Redesigning a nanobody against a bacterial toxin

A tryptophan on a helix is the landmark of this site, which also holds leucines, aspartates and arginines. The target is a toxin, or possibly one domain of it, from a Gammaproteobacteria bacterium, and the binder is a nanobody. Every structure and binding effect here comes from computation, not experiment.

Target sequence: MKGDGGGDQGDGKGESRSVKWRITVPARRDLAGIWPYTQLRWNAGQADRYLDLLTARIVWLAGNKNLWIVRDDIRDGLFCYGEGRHRIFFTETSGVLTVVRVLHERMDIKRYVK

Starting binder: EVQLVESGGGVVQPGGSLRLSCVASRIDIGIRSMAWYRQTPGNQRDWLATIFVFGPAHYADSVKGRFTVSRDNAKNTVYLQMNSLRPEDTALYYCRDDFTEYWGQGTLVTVSS

Predicted complex (target, then binder):
Amino acid sequence: MKGDGGGDQGDGKGESRSVKWRITVPARRDLAGIWPYTQLRWNAGQADRYLDLLTARIVWLAGNKNLWIVRDDIRDGLFCYGEGRHRIFFTETSGVLTVVRVLHERMDIKRYVK
Amino acid sequence: EVQLVESGGGVVQPGGSLRLSCVASRIDIGIRSMAWYRQTPGNQRDWLATIFVFGPAHYADSVKGRFTVSRDNAKNTVYLQMNSLRPEDTALYYCRDDFTEYWGQGTLVTVSS
């Protein structure tokens, strides 16, 4: 599990710890799949903007625990949050937000989140 | 203000290679998708490549297999490695943060036969 998505600050200062987050391999694949769909439908620039918006939301969530939406109905300890046409699914352990999936709002959540 | 400064352009023979650099300031490229475009006189800027924050890079068909985009987050710099250059690659090359829509001044690449 690689954590190269943290802020540029790298140090253990509070701001680095308050925005600690990681993205799992399945979630990276989800995000990678969104790019070509968006590029084909609109263009590369819009695809870049949308992916960066999703990334910015993930960073924002790491600093705003009080806004997390509980989805224990799907899986114990699961949270979600919607951005654009997608929902970001994540868990939290020891102060680290882990993105487990990023699924289109129309997908059957229980089929794809285990 | 956000600034993107491209460099590394020059004159090269067909089949040659060049590495372009784009140094960014006042944005953290480590949390951004960064893209390369090119433009010939009288034409629109053409998208070439994007490096996504966490995933694979994406390339236009015209450069796939010949160009490689990469980044060095510690230097806040994006690179475009251009191999097997052809005369049609002659253009002004720009990097861009598509999220904030800023353009650099560009760096000129000339491939002369």
């Amino acid at each position: 599990m690689k954590g190269d998505g943290g802020g540029d600050q790298g140090d253990g200062k509070g701001e680095s710890r308050s925005v600690k987050w990681r993205i799992t391999v399945p979630a990276r694949r989800d995000l990678a799949g969104i790019w070509p769909y968006t590029q084909l439908r609109w263009n590369a620039g819009q695809a870049d903007r949308y992916l960066d918006l999703l990334t910015a939301r993930i960073v924002w969530l790491a600093g705003n625990k009080n806004l997390w939406i509980v989805r224990d109905d799907i899986r114990d300890g699961l949270f979600c949050y919607g951005e654009g046409r997608h929902r970001i699914f994540f868990t939290e352990t020891s102060g680290v937000l882990t993105v487990v999936r990023v699924l289109h709002e129309r997908m059957d959540i229980k089929r794809y989140v285990k | 203000e956000v600034q993107l400064v491209e460099s590394g352009g020059g004159v090269v023979q067909p089949g040659g290679s060049l590495r372009l650099s784009c140094v960014a300031s006042r944005i953290d490229i480590g949390i951004r998708s960064m893209a390369w475009y090119r433009q010939t006189p009288g034409n629109q800027r053409d998208w070439l490549a994007t490096i996504f924050v966490f995933g694979p890079a994406h390339y236009a068909d015209s450069v796939k297999g010949r160009f490689t985009v990469s980044r060095d987050n510690a230097k806040n710099t994006v690179y475009l490695q251009m191999n097997s250059l052809r005369p049609e690659d002659t253009a002004l090359y720009y990097c861009r943060d598509d999220f904030t829509e800023y353009w650099g001044q560009g760096t000129l690449v000339t491939v002369s036969s």

Numbering runs sequentially along each chain and follows no antibody scheme. Each variant is made from, and compared with, the best design so far, called the incumbent.

Does F99R give the binder better affinity than the starting design has?

Prediction: No, poorer affinity. The binder's F99, in CDR3, rests against the target's D52 and L53, and its backbone hydrogen-bonds to R49. With arginine, no reliable complex emerges. Although it could pair with D52, arginine probably covers the leucine less well and brings positive charge close to R49.

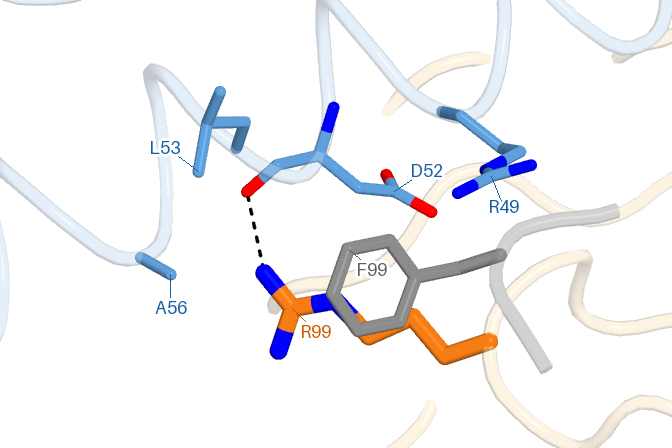
F99R beside the target's R49, D52, L53 and A56, with the old side chain gray, the new one orange and target residues blue. Only one of the repeated predictions is pictured each time, with dashes for its possible hydrogen bonds; a bond that most other predictions lack is treated as absent in the text.

If the binder carried T50I/H58K, would its predicted binding get stronger?

Prediction: No, it would weaken. In CDR2, T50 hydrogen-bonds to the target's D48, and H58 lies against the target's tryptophan, W35. Isoleucine lacks the hydroxyl and lysine lacks the ring. Either loss could matter, and the variant's placement is too uncertain to tell.

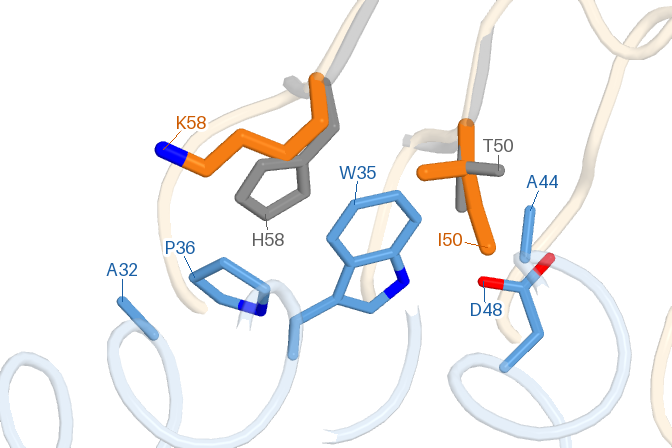
T50I/H58K overlaid on the incumbent's pose, near the target's W35, P36 and D48.

Is D98E a gain, a loss or a wash?

Prediction: A loss. The binder's D98, in CDR3, touches the target's G45 and D48, placing two negative charges close together. Glutamate keeps the charge and adds a methylene. The modelled complex becomes unreliable, and the contacts do not explain why.

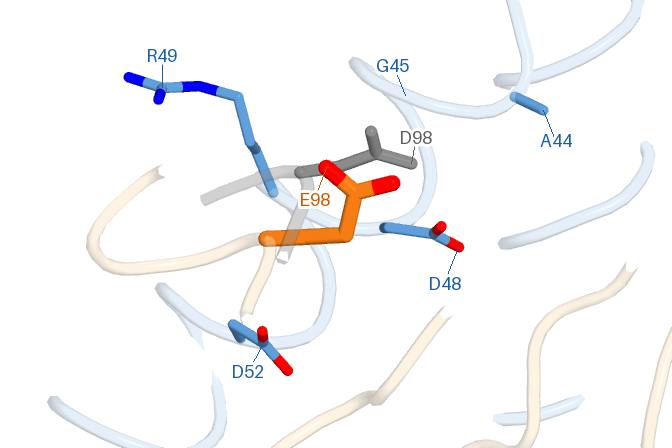
D98E with the target's G45, D48 and R49.

How does binding fare with F54N/E101S?

Prediction: Impaired binding, with no dependable pose. F54 in CDR2 nestles among the target's W21, I23, L31 and T55, and its backbone hydrogen-bonds to R28. E101 in CDR3 forms a salt bridge with the target's R49. The variant gives up both a hydrophobic ring and a charge pair, so the blame cannot be divided.

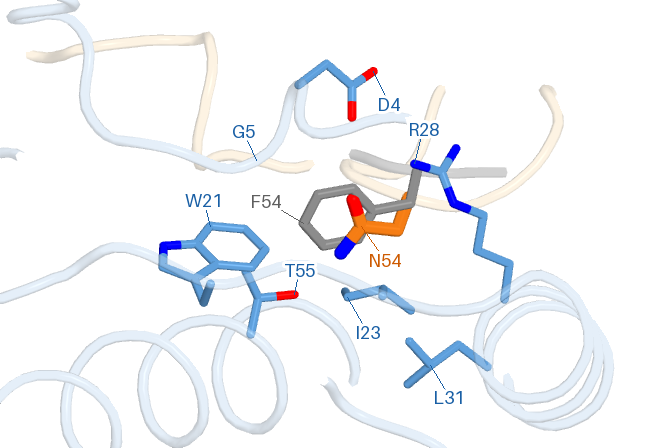
F54N overlaid on the incumbent's pose, among the target's W21, I23, R28, L31 and T55.

Would the D28R variant bind more weakly than the incumbent, or more strongly?

Prediction: Probably neither; the two are roughly equal. The binder's D28, in CDR1, only grazes G7 in a target loop, and arginine finds no lasting partner. Tolerance of a charge reversal suggests a peripheral position. The starting design stays.

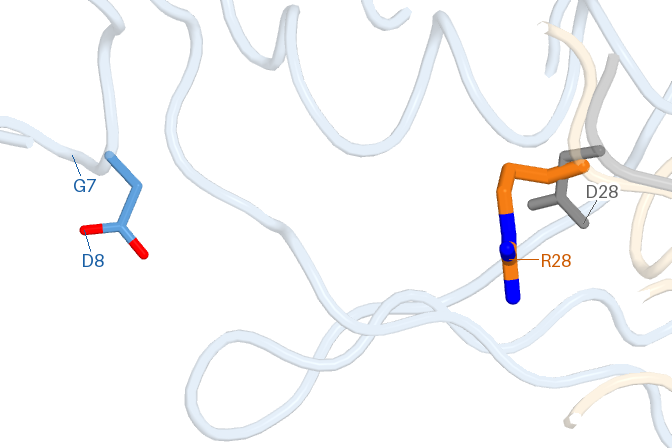
D28R near the target's G7 and D8.

Does F52L/H58E improve on the incumbent's affinity?

Prediction: No, poorer affinity. The binder's F52, in CDR2, contacts the target's L31 and L51, while H58 meets W35. Leucine is smaller but still hydrophobic, whereas glutamate offers a charge to an aromatic surface. The pair yields no trustworthy structure, and their separate effects are unknown.

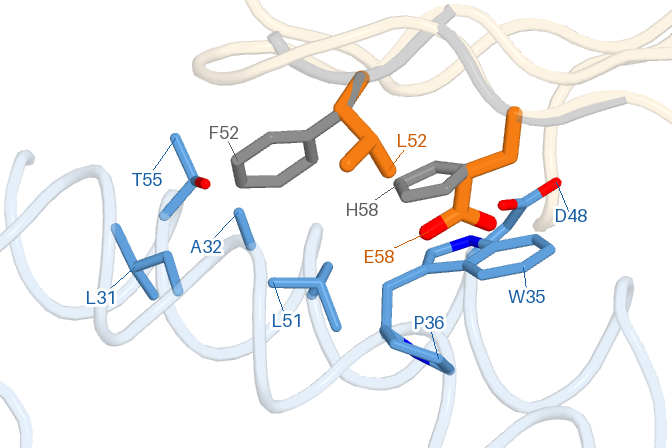
F52L/H58E overlaid on the incumbent's pose, beside the target's L31, W35 and L51.

With R32Q/E101Y, would the binder be expected to hold more tightly?

Prediction: No, its hold would weaken, and its position becomes uncertain. The binder's R32, in CDR1, just brushes the target's D52, and E101 pairs with R49. Both replacements remove a charge complementary to the target. The lost salt bridge is a plausible cause, though it is not tested alone.

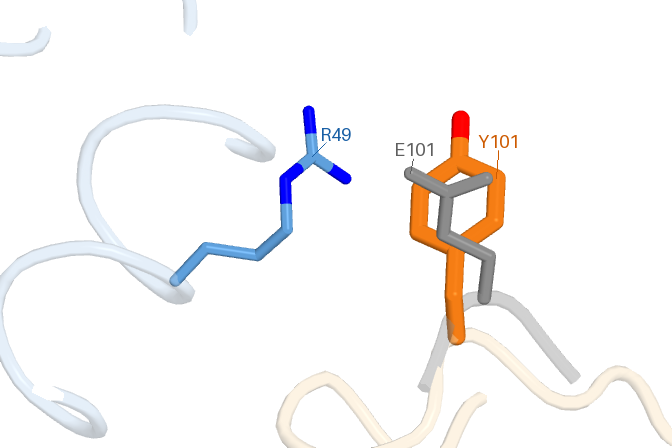
E101Y next to the target's R49.

Is F54Y/H58D a gain, a loss or a wash?

Prediction: A loss, without a settled pose. Tyrosine adds a hydroxyl to the binder's ring near the target's W21, I23 and L31, and aspartate replaces the ring facing W35. Both make largely nonpolar contacts more polar, so either might be responsible.

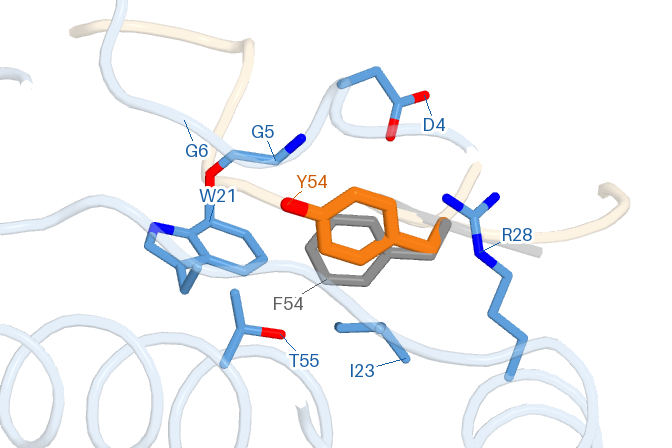
F54Y overlaid on the incumbent's pose, near the target's W21, I23, R28 and T55.

What does S33H do to binding?

Prediction: Impaired binding. S33 in CDR1 sits against the target's D48 and hydrogen-bonds to D52 through both backbone and side chain. Histidine leaves no convincing complex. It can donate hydrogen bonds too, but its ring is probably too large to reproduce serine's geometry.

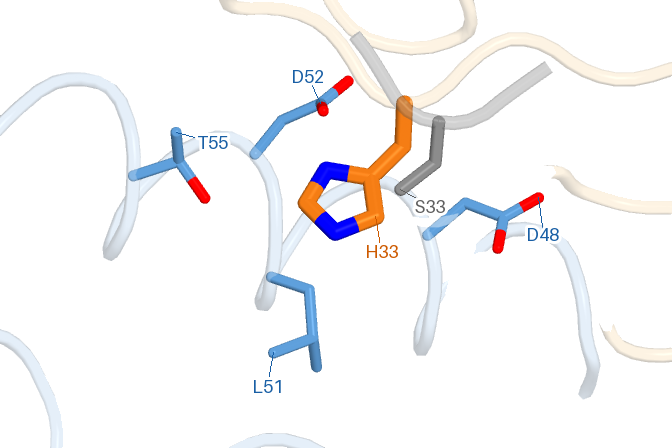
S33H among the target's D48, L51, D52 and T55.

Would the A35L/D98N variant bind more weakly or more strongly?

Prediction: More weakly, most likely. The binder's A35, in CDR1, makes marginal contact with the target's D48, which D98 also adjoins. Asparagine should relieve the charge repulsion, while leucine may crowd the spot. With both present the binding mode is unresolved, so neither idea is confirmed.

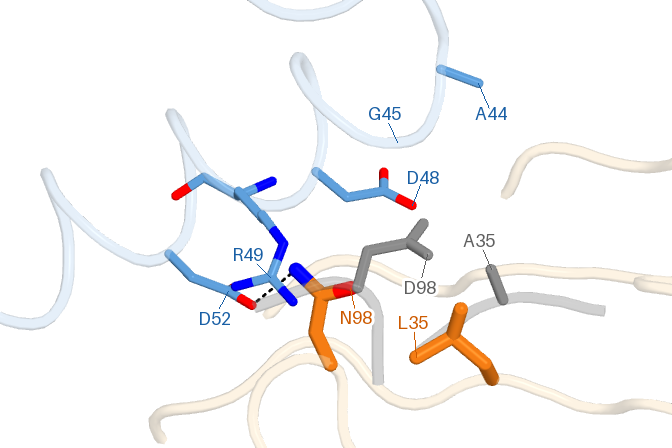
A35L/D98N near the target's G45, D48, R49 and D52.

Does H58D by itself give better affinity than the incumbent has?

Prediction: No, poorer affinity, and no reliable placement. A short carboxylate is presumably a poor substitute for the binder's histidine ring against the target's W35. This replacement would suffice to explain the F54Y/H58D result, leaving tyrosine's effect open.

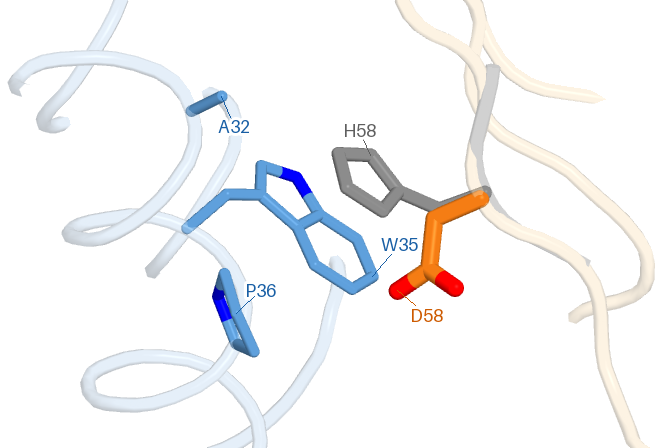
H58D overlaid on the incumbent's pose, by the target's A32, W35 and P36.

If the binder carried F52L/D98E, would its predicted binding strengthen?

Prediction: Yes, by a large margin, and this variant becomes the incumbent. The binder shifts on the target. Where F52 met the target's L31 and L51, L52 now meets W35. E98 remains by G45 and D48, still near a like charge, and the backbone hydrogen bond from the binder's F54 to the target's R28 disappears.

D98E lost ground alone, as did F52L alongside H58E. Perhaps the smaller leucine permits a seating that suits glutamate, but F52L is never tried alone, so the credit belongs to the pair.

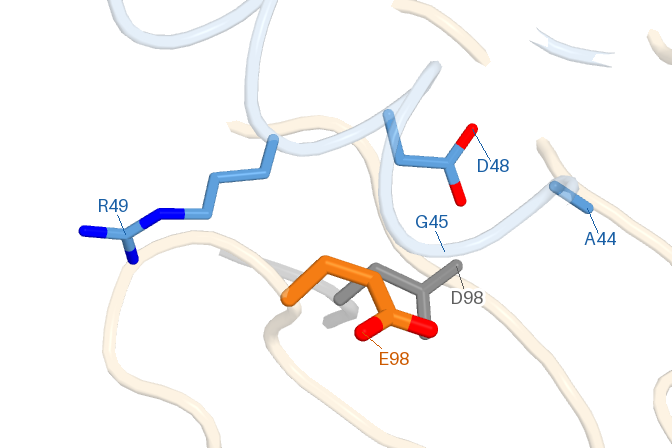
D98E with the target's A44, G45, D48 and R49.

Is P56G a gain, a loss or a wash?

Prediction: A loss. The binder's P56, in CDR2, lightly touches the target's A32. Glycine makes no stable contact, although the binder's L52 gains one with the target's L51. Proline restricts the backbone and glycine frees it, so a looser loop may be the cost.

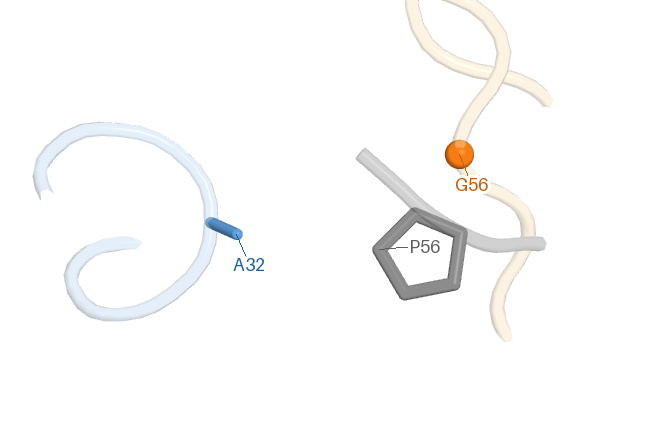
P56G beside the target's A32.

How does binding respond to D28Y/F54T?

Prediction: Impaired binding. The binder's position 28 has no persistent contact before or after. F54 spans the target's W21, I23, R28, L31 and T55, whereas T54 reaches only M1 in a shifted pose, in which the binder's L52 gains the target's L51. Losing the ring is the likelier cause, though the replacements come together.

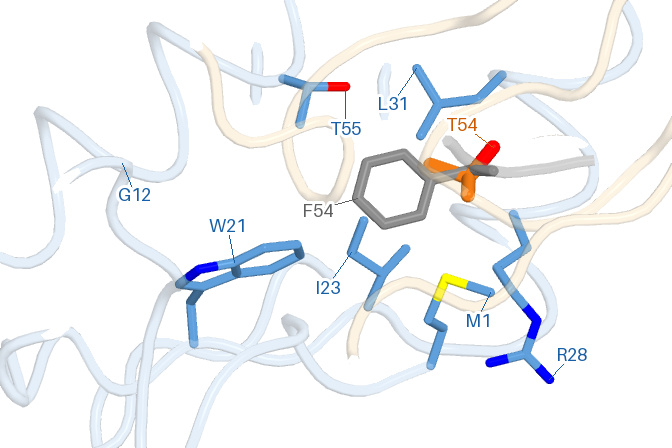
F54T with the target's M1, W21, I23, R28, L31 and T55.

Would the S33G variant bind more weakly or more strongly?

Prediction: Far more weakly, most likely. Glycine keeps the binder's backbone hydrogen bond to the target's D52 but loses the side-chain bond and the contact with D48. Together with S33H, this suggests that the position needs a small side chain with a hydroxyl.

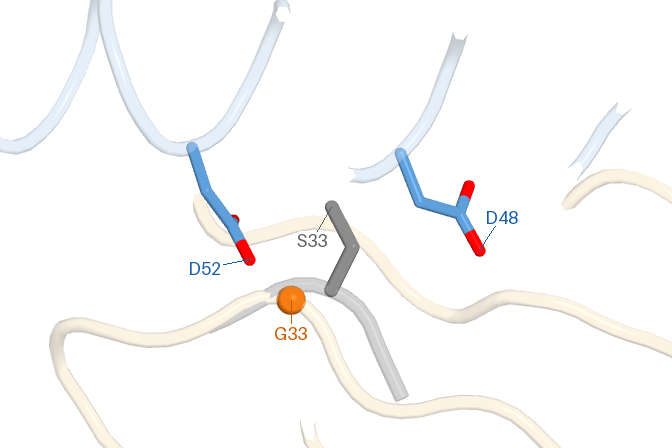
S33G facing the target's D48 and D52.

Does V53F raise affinity above the incumbent's?

Prediction: Yes, better affinity, and V53F is kept. The binder's V53, in CDR2, only skims the target's D52 and T55. Phenylalanine reaches W21 and I23 on the target's strands as well as T55, apparently filling hydrophobic space beyond valine's reach. The neighbouring F54 gives up W21 and gains the target's A32, while the binder's T50 picks up W35 and its F99 picks up A56.

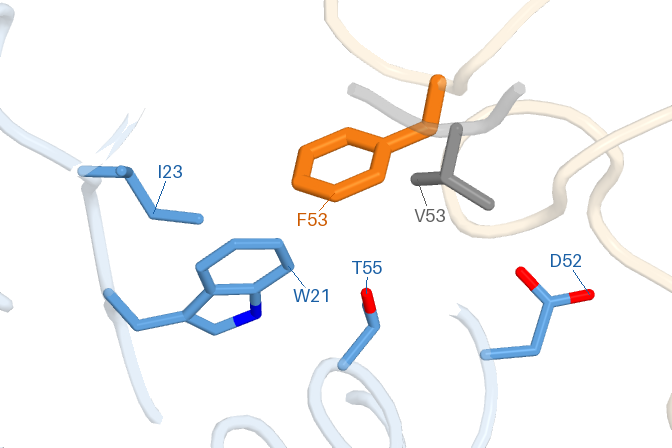
V53F among the target's W21, I23, D52 and T55.

If the binder carried H58F, would it be expected to bind more strongly?

Prediction: Yes, it would, and H58F joins the incumbent. Histidine touches the target's W35, while phenylalanine covers both W35 and P36. The binder's L52 and P56 also gain contact with the target's L51 and A32, respectively. A nonpolar ring seems to suit this tryptophan and proline, consistent with the poorer showing of every variant charged at position 58.

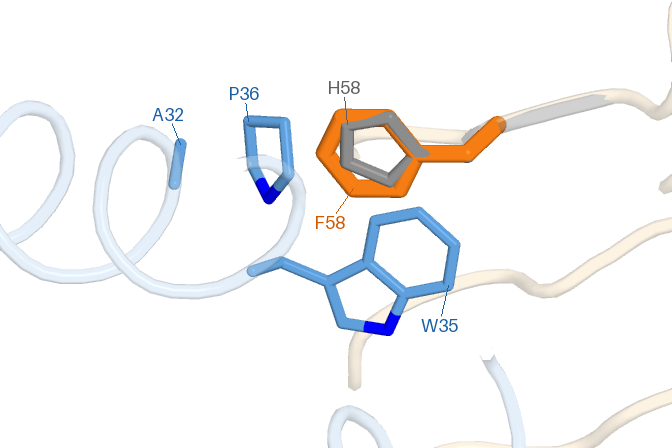
H58F with the target's A32, W35 and P36, the earlier binder overlaid on the variant's pose.

Is T50Y/F54V a gain, a loss or a wash?

Prediction: A large loss, with no credible pose. The binder's T50 touches the target's W35 and hydrogen-bonds to D48, and F54 now lies against the target's R28, L31 and A32. Tyrosine may overfill the first space and valine underfill the second, but their effects cannot be separated.

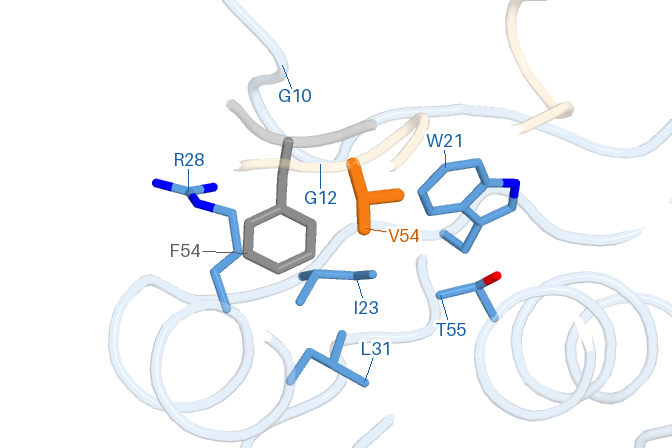
F54V near the target's W21, I23, R28 and L31.

The best design overall carries F52L/V53F/H58F/D98E. It is predicted to bind far better than the starting design, and its interface is modelled with confidence.

Final binder: EVQLVESGGGVVQPGGSLRLSCVASRIDIGIRSMAWYRQTPGNQRDWLATILFFGPAFYADSVKGRFTVSRDNAKNTVYLQMNSLRPEDTALYYCRDEFTEYWGQGTLVTVSS

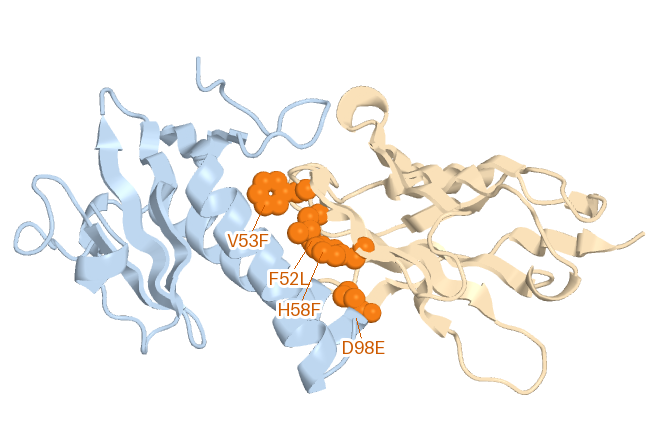
The final complex, with the target pale blue, the binder pale orange and the side chains that differ from the start as orange spheres.

What does this target want from a binder? The predictions favor broad hydrophobic cover, mostly from CDR2. The binder's F53 meets the target's W21, I23 and T55, with I31 of CDR1 also at W21, and F54 covers the target's R28, L31 and A32. The target's W35 is surrounded by the binder's framework W47, T50, L52 and F58, with L52 favored in company with E98. The binder's P56 may hold the loop in shape.

Along the target's charged helix, the predictions favor small hydroxyl side chains, S33 for the target's D52 and T50 for D48. They also favor keeping the binder's F99 against the target's L53 and A56, and E101 paired with R49, although T50 and E101 are only ever changed alongside other residues. The binder's acidic D97 and E98 are tolerated beside the target's aspartates, and its position 28 seems to contribute little.

The predictions argue against charge at binder position 58, arginine at 99, glycine at 33 or 56, bulk at 33 and, less certainly, smaller side chains at 54. They also show that a replacement that loses alone can be part of a favorable pair.